Minibinder variants against the Helicobacter RQC P-site tRNA stabilizing factor

This site on the Helicobacter RQC P-site tRNA stabilizing factor posed a mixed chemical problem: nonpolar side chains lay among exposed backbone groups and charges of both signs. Burying such a surface displaces water from polar and nonpolar groups alike. All structures and binding outcomes here were computed, with no measurements behind them.

Target sequence (possibly a single domain): MRIDKFLQSVGLVKRRVLATDMCNVGAVWLNGSCAKASKEVKAGDTISLHYLKGIEEYTILQIPALKNVPRKDTHLYIAPKTKE

Starting 65-residue binder: SAEEIRQLMAVSYLRAKKGGISRREADEILAEAKEMMEELPPEERREMEEEIEEFAREIERYASD

Computed backbone of the complex, before any changes:
Amino acid sequence: MRIDKFLQSVGLVKRRVLATDMCNVGAVWLNGSCAKASKEVKAGDTISLHYLKGIEEYTILQIPALKNVPRKDTHLYIAPKTKE
Amino acid sequence: SAEEIRQLMAVSYLRAKKGGISRREADEILAEAKEMMEELPPEERREMEEEIEEFAREIERYASD
Repeated sequence: MRIDKFLQSVGLVKRRVLATDMCNVGAVWLNGSCAKASKEVKAGDTISLHYLKGIEEYTILQIPALKNVPRKDTHLYIAPKTKE
Repeated sequence: SAEEIRQLMAVSYLRAKKGGISRREADEILAEAKEMMEELPPEERREMEEEIEEFAREIERYASD
């Protein structure tokens, strides 16, 4: 699954166009490297979203089969690297 | 949503940092962010207002130069 589609599917970015823009400007990193929107992701990967005030990191637990994962099920697909 | 506003600001900031931004473009982005903030629940608006003000200061560094 493309990283831009993944971001939209799990609800980290609501619109796929915005997810693609974030990749194009270097706001999306995969396993420590800047990711193109077309880069494919797999379970175990780490996604970093670069915001003005900081970086939010997530571990991919599994790749969704659905186009849009229900909000209540997001925890099955991503786990935040919270704290600190 | 607040997260969409943060994502818009992140994209705009990184574009401005890489390639600069006109004052008109900066004003348009700020206006859009403020408009989206007005659709947020009141509880979220105060925090978002502070974030937009910080964004405005940061993006000004790259405007018209």

The binder's first helix ran across the site, and its third helix met target Leu52 and Lys53. Each variant was built on the current lead and compared with it, and its changes were kept only where stated.

1. As far as binding went, p.Glu3Arg/p.Leu8Ile was predicted to be beneficial. Binder position 3 traded a hydrogen bond to target Tyr51 for one to the target's Gly11 backbone, plus packing against Leu12. Binder Ile8 reached target Leu18, whereas leucine had made no steady contact. Either change could have helped, and this variant became the current lead.

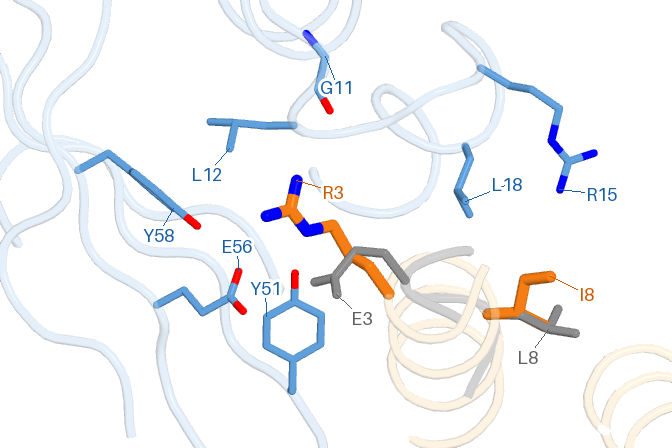
The p.Glu3Arg/p.Leu8Ile changes near target Gly11, Leu12, Leu18 and Tyr51, with old side chains gray, new ones orange and target residues blue. In every panel, a dashed line is a polar contact in that particular model; only those that persist from model to model count as bonds in the text.

2. After p.Glu4Val/p.Leu14Met/p.Glu54Arg, the binder was expected to hold on about as tightly as the current lead. Binder positions 4 and 54 lost salt bridges to target Arg15 and Lys53. Possibly in compensation, binder Glu47 and Glu51 paired with that lysine, and binder Met14 reached target His50.

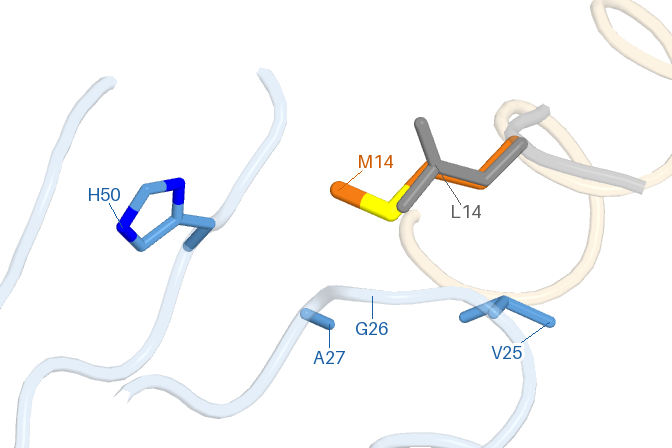
The p.Leu14Met change beside target Val25, Ala27 and His50.

3. Applied to this binder, p.Arg3Asp/p.Tyr13Gln/p.Leu14Val was predicted to be highly detrimental to binding. Binder Asp3 made no steady contact, Val14 fell short of target Ala27, and Glu54 lost its salt bridge, although Gln13 still met target Leu52. The shorter side chains probably covered the site less well.

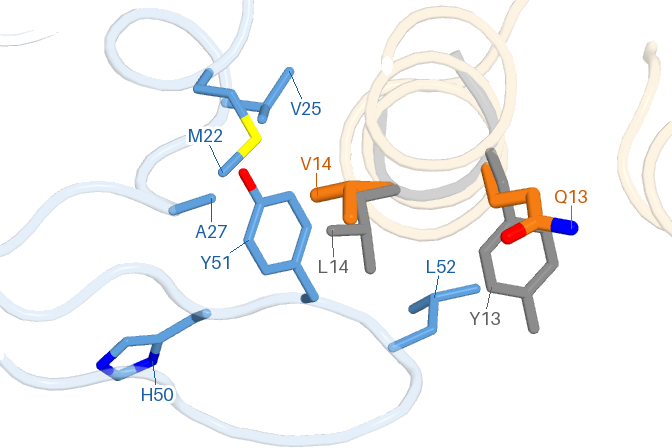
The p.Tyr13Gln/p.Leu14Val changes near target Val25, Ala27 and Leu52, with the old binder overlaid on the new pose.

4. Modelling of p.Glu4Tyr/p.Phe55Glu indicated severely impaired binding. Binder Tyr4 leaned on target Leu18 instead of pairing with target Arg15, while binder Glu55 stayed against target Leu52. Variant 2 had tolerated losing that salt bridge, so suspicion fell on tyrosine's bulk or on a carboxylate beside leucine.

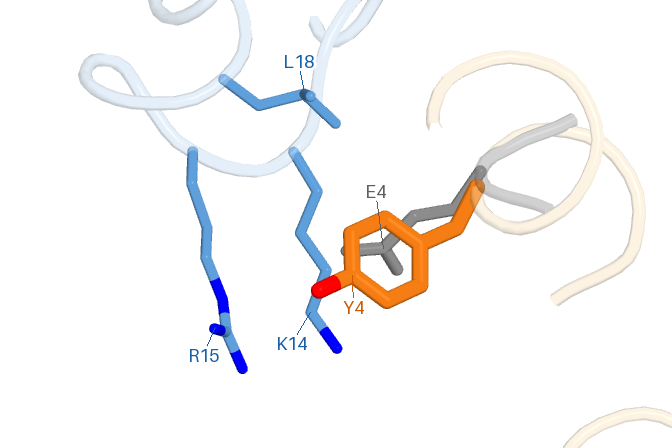
The p.Glu4Tyr change beside target Lys14, Arg15 and Leu18.

5. For predicted binding, p.Gln7Asn/p.Glu58Lys was neutral. Binder Asn7 lost touch with target Val13 but kept the hydrogen bonds to the target's Leu12 backbone and Tyr51, suggesting that a shorter amide could serve. Binder Lys58 only grazed target Leu52, and salt bridges rearranged elsewhere.

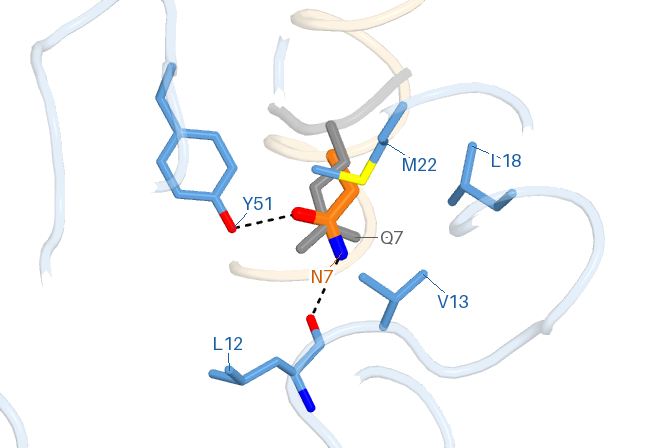
The p.Gln7Asn change among target Leu12, Val13, Leu18, Met22 and Tyr51.

6. After p.Leu14Arg/p.Phe55Tyr, the modelled hold was looser than the current lead's. Binder Arg14 kept leucine's contacts and added target Gly26, but brought charge to a largely nonpolar patch. Binder Tyr55 lost most of phenylalanine's packing against target Leu52, another possible cost.

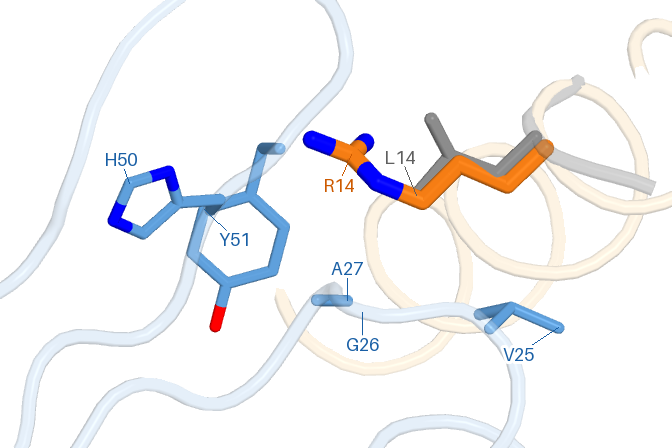
The p.Leu14Arg change beside target Val25, Gly26 and Ala27.

7. In this binder, p.Ala10Ile/p.Glu49Leu/p.Glu58Met was predicted to benefit binding. Binder Ala10 had rested on target Tyr51 alone; isoleucine also reached target Ala27 and Leu52. Binder Met58 replaced an acid against that leucine, while Leu49 had no steady target contact. Better nonpolar burial plausibly outweighed the lost salt bridge between binder Glu54 and target Lys53. This variant became the current lead.

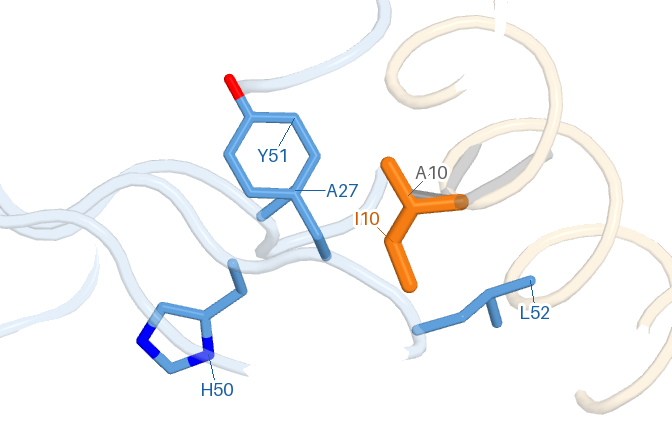
The p.Ala10Ile change among target Ala27, His50, Tyr51 and Leu52.

8. The prediction for p.Arg3Glu/p.Ile10Ala/p.Arg15Lys was impaired binding. Binder position 3 moved from target Gly11 and Leu12 back to Tyr51, and binder Ala10 merely brushed the surface. Binder Lys15, although still positive, lacked arginine's salt bridge to target Asp21. Any of these losses could have contributed.

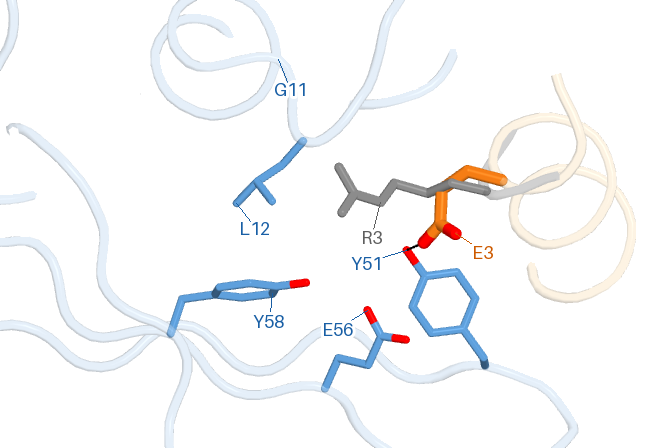
The p.Arg3Glu change near target Gly11, Leu12, Tyr51 and Glu56.

9. In terms of computed binding, p.Arg6Ile/p.Tyr13Trp/p.Leu14Trp was strongly detrimental. The new residues kept their respective target partners, Tyr51, Leu52 and Val25. However, binder Arg3 switched partners and Ile10 lost target Ala27, hinting that the large rings disturbed the helix's seating.

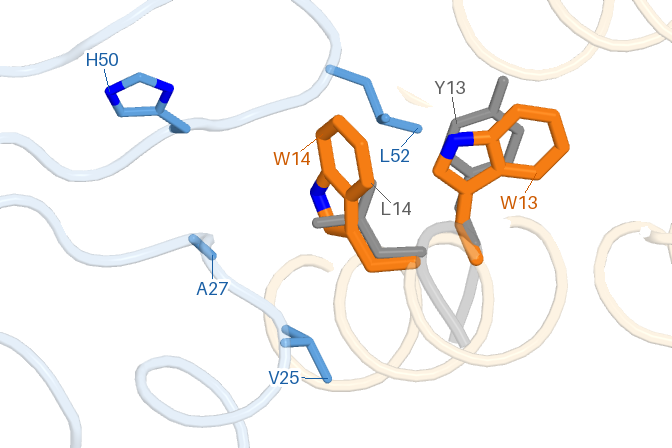
The p.Tyr13Trp/p.Leu14Trp changes near target Val25, Ala27, His50 and Leu52.

10. With p.Arg3Gln/p.Ser12Ala/p.Ala63Val, the expected grip roughly matched the current lead's. Binder Gln3 left target Gly11 and Leu12 to lie against target Tyr51 and hydrogen-bond to Glu56, apparently a fair exchange. Binder positions 12 and 63 had no steady target contact before or after.

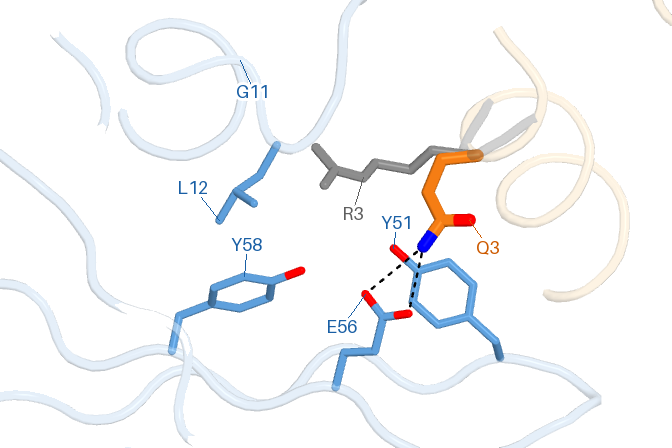
The p.Arg3Gln change near target Gly11, Leu12, Tyr51 and Glu56.

11. Applied to the current lead, p.Glu4Gln/p.Ile8Tyr/p.Val11Tyr was predicted to harm binding greatly. Binder Gln4 lost the salt bridge to target Arg15, and binder Tyr8 lost target Leu18. Binder Tyr11 met that leucine instead of target Met22, perhaps because a ring could not fit where valine had.

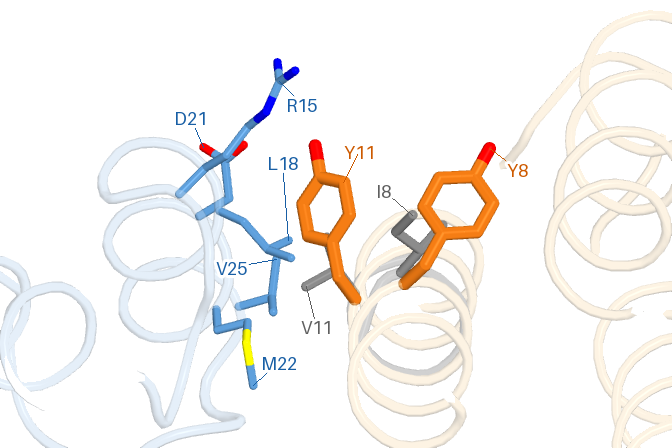
The p.Ile8Tyr/p.Val11Tyr changes near target Leu18, Asp21, Met22 and Val25.

12. Modelling of p.Arg3Leu/p.Ile10Ser gave weaker binding. Binder Leu3 rested on target Tyr51 and could not donate arginine's hydrogen bond. Binder Ser10 bonded to the target's His50 backbone, which may have been poor compensation for isoleucine's nonpolar packing.

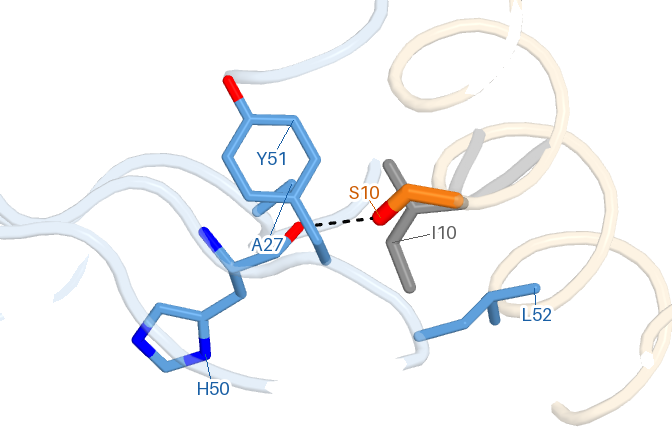
The p.Ile10Ser change among target Ala27, His50, Tyr51 and Leu52.

13. As far as predicted binding went, p.Tyr13Glu/p.Arg61Pro was very damaging. Binder Glu13 put a charge against target Leu52, which lost binder Ile10 and Met58 while gaining Met9. Binder position 61 had no steady target contact either way, but proline may have distorted the third helix.

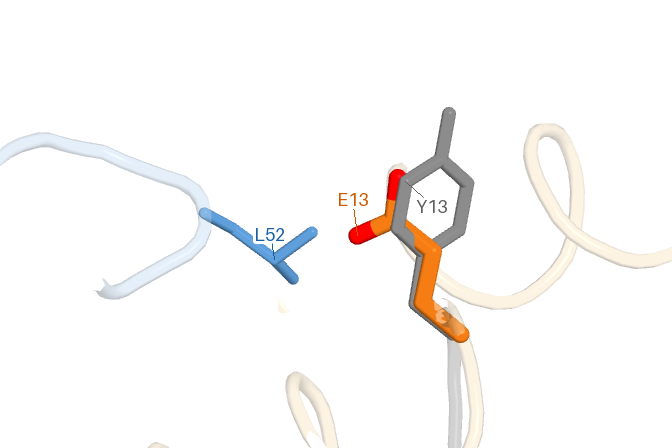
The p.Tyr13Glu change beside target Leu52.

14. After p.Glu4Asp/p.Arg6Phe, the binder was expected to hold on more loosely than the current lead. The shorter binder Asp4 touched target Lys14 instead of pairing with target Arg15. Binder Phe6 still met target Tyr51 but lacked arginine's charge and flexibility; the two effects could not be separated.

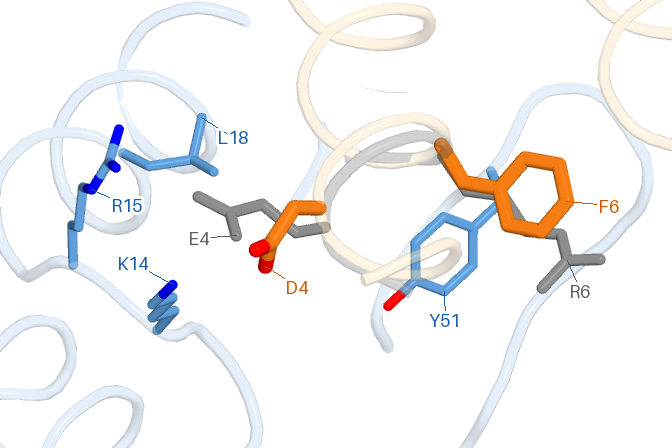
The p.Glu4Asp/p.Arg6Phe changes near target Lys14, Arg15 and Tyr51.

15. In this binder, p.Arg3Val/p.Gln7Phe/p.Arg15His was predicted to be severely detrimental to binding. The binder could not be placed reliably, so its new contacts were unknown. The replaced residues had supplied hydrogen bonds to target Gly11, Leu12 and Tyr51 and the salt bridge to target Asp21, making lost polar anchoring a plausible cause.

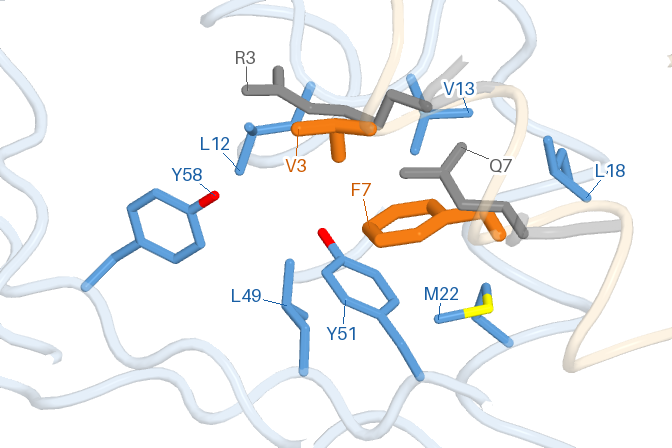
The p.Arg3Val/p.Gln7Phe changes with target Leu12, Val13, Leu18, Met22 and Tyr51.

16. The computed result for p.Gly19Arg/p.Glu28Arg was improved binding. Neither binder position touched the target steadily before or after, so contacts did not explain the gain. Replacing glycine might have stabilized the first helix. This variant became the current lead.

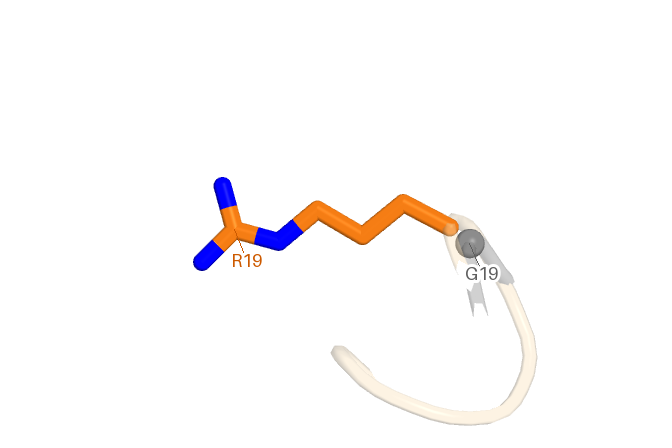
The p.Gly19Arg change, with no target residue near enough to draw.

17. For modelled binding, p.Gln7Ile/p.Ile8Phe/p.Val11Tyr was highly detrimental. No trustworthy bound arrangement emerged. Removing the hydrogen-bonding amide of binder Gln7 while crowding target Leu18 and Met22 with rings may have prevented seating.

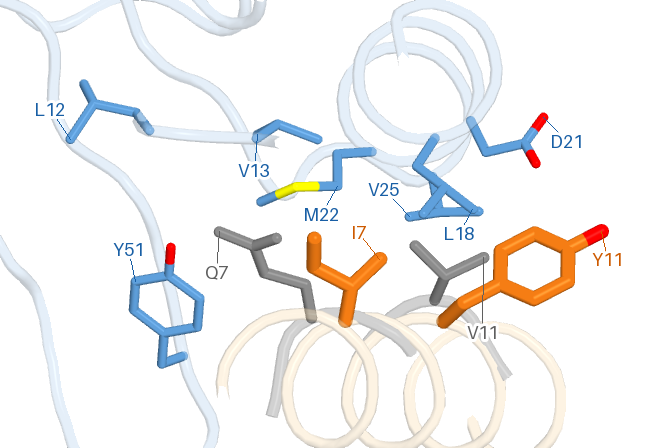
The p.Gln7Ile/p.Val11Tyr changes with target Leu12, Leu18, Met22, Val25 and Tyr51.

18. After p.Ile10Thr/p.Ala26Tyr/p.Glu43His, the predicted hold was looser than the current lead's. Binder Thr10 kept target Tyr51 and bonded to the target's Leu52 backbone, but stopped packing against Ala27 and Leu52; binder Met58 also lost that leucine. The other changed positions lacked steady target contacts, implicating position 10 without isolating it.

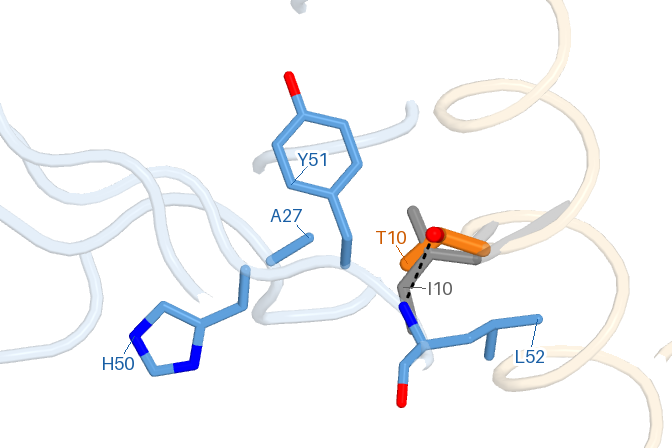
The p.Ile10Thr change among target Ala27, His50, Tyr51 and Leu52.

19. Applied to this binder, p.Arg6Asp/p.Leu14Arg/p.Phe55Val was predicted to weaken binding sharply. Binder Arg14 gained hydrogen bonds to the backbone of target Val25 and Gly26, and binder Asp6 and Val55 kept their partners. However, binder Arg15 lost target Val25 and binder Met58 lost target Leu52, so thinner packing may have outweighed the new bonds.

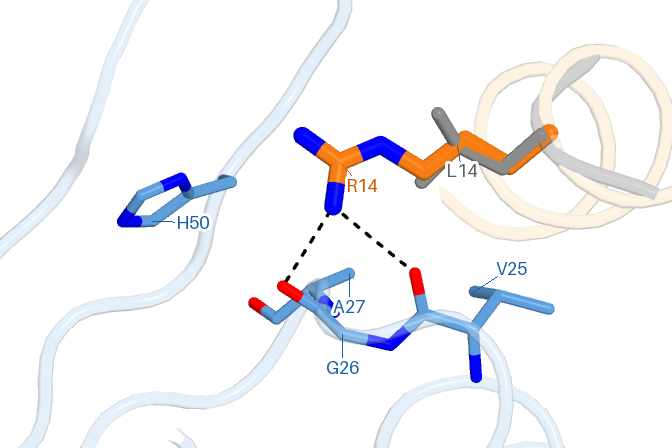
The p.Leu14Arg change beside target Val25, Gly26, Ala27 and His50.

The best design was variant 16, carrying p.Glu3Arg/p.Leu8Ile/p.Ala10Ile/p.Gly19Arg/p.Glu28Arg/p.Glu49Leu/p.Glu58Met. Its interface was modelled confidently, and its predicted binding was far better than the starting binder's.

Final sequence: SAREIRQIMIVSYLRAKKRGISRREADRILAEAKEMMEELPPEERREMLEEIEEFARMIERYASD

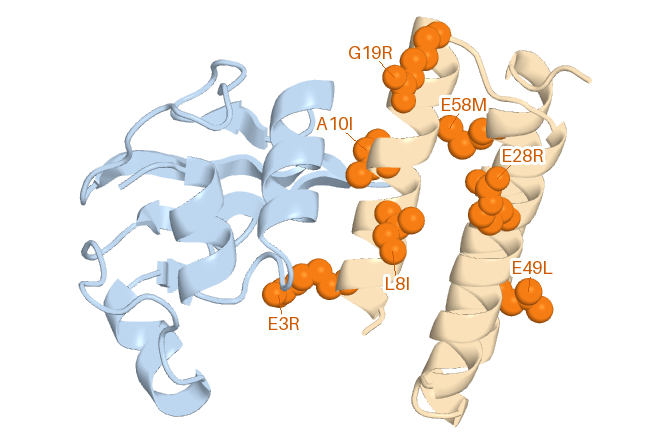
The final complex, with the target pale blue, the binder pale orange and side chains that differ from the start as orange spheres.

Because changes always came in groups, the preferences at single positions remained inferences. The predictions favored moderately sized aliphatic residues along the binder's first helix: Ile8 on target Leu18, Ile10 among target Ala27, Tyr51 and Leu52, Val11 on target Met22 and Val25, and leucine or methionine at 14. Binder Tyr13, Phe55 and Met58 completed the cover over target Leu52.

Around that core, they favored an amide at binder position 7, bonded to the target's Leu12 backbone and Tyr51, and arginine or glutamine at 3. Binder Arg6 lay on target Tyr51, and binder Arg15 paired with target Asp21, while the salt bridge from binder Glu4 appeared replaceable. The predictions disfavored variants with aromatic rings at binder positions 7, 8, 11 or 14, small or polar residues at 10, arginine at 14, or acids at 13 or 55.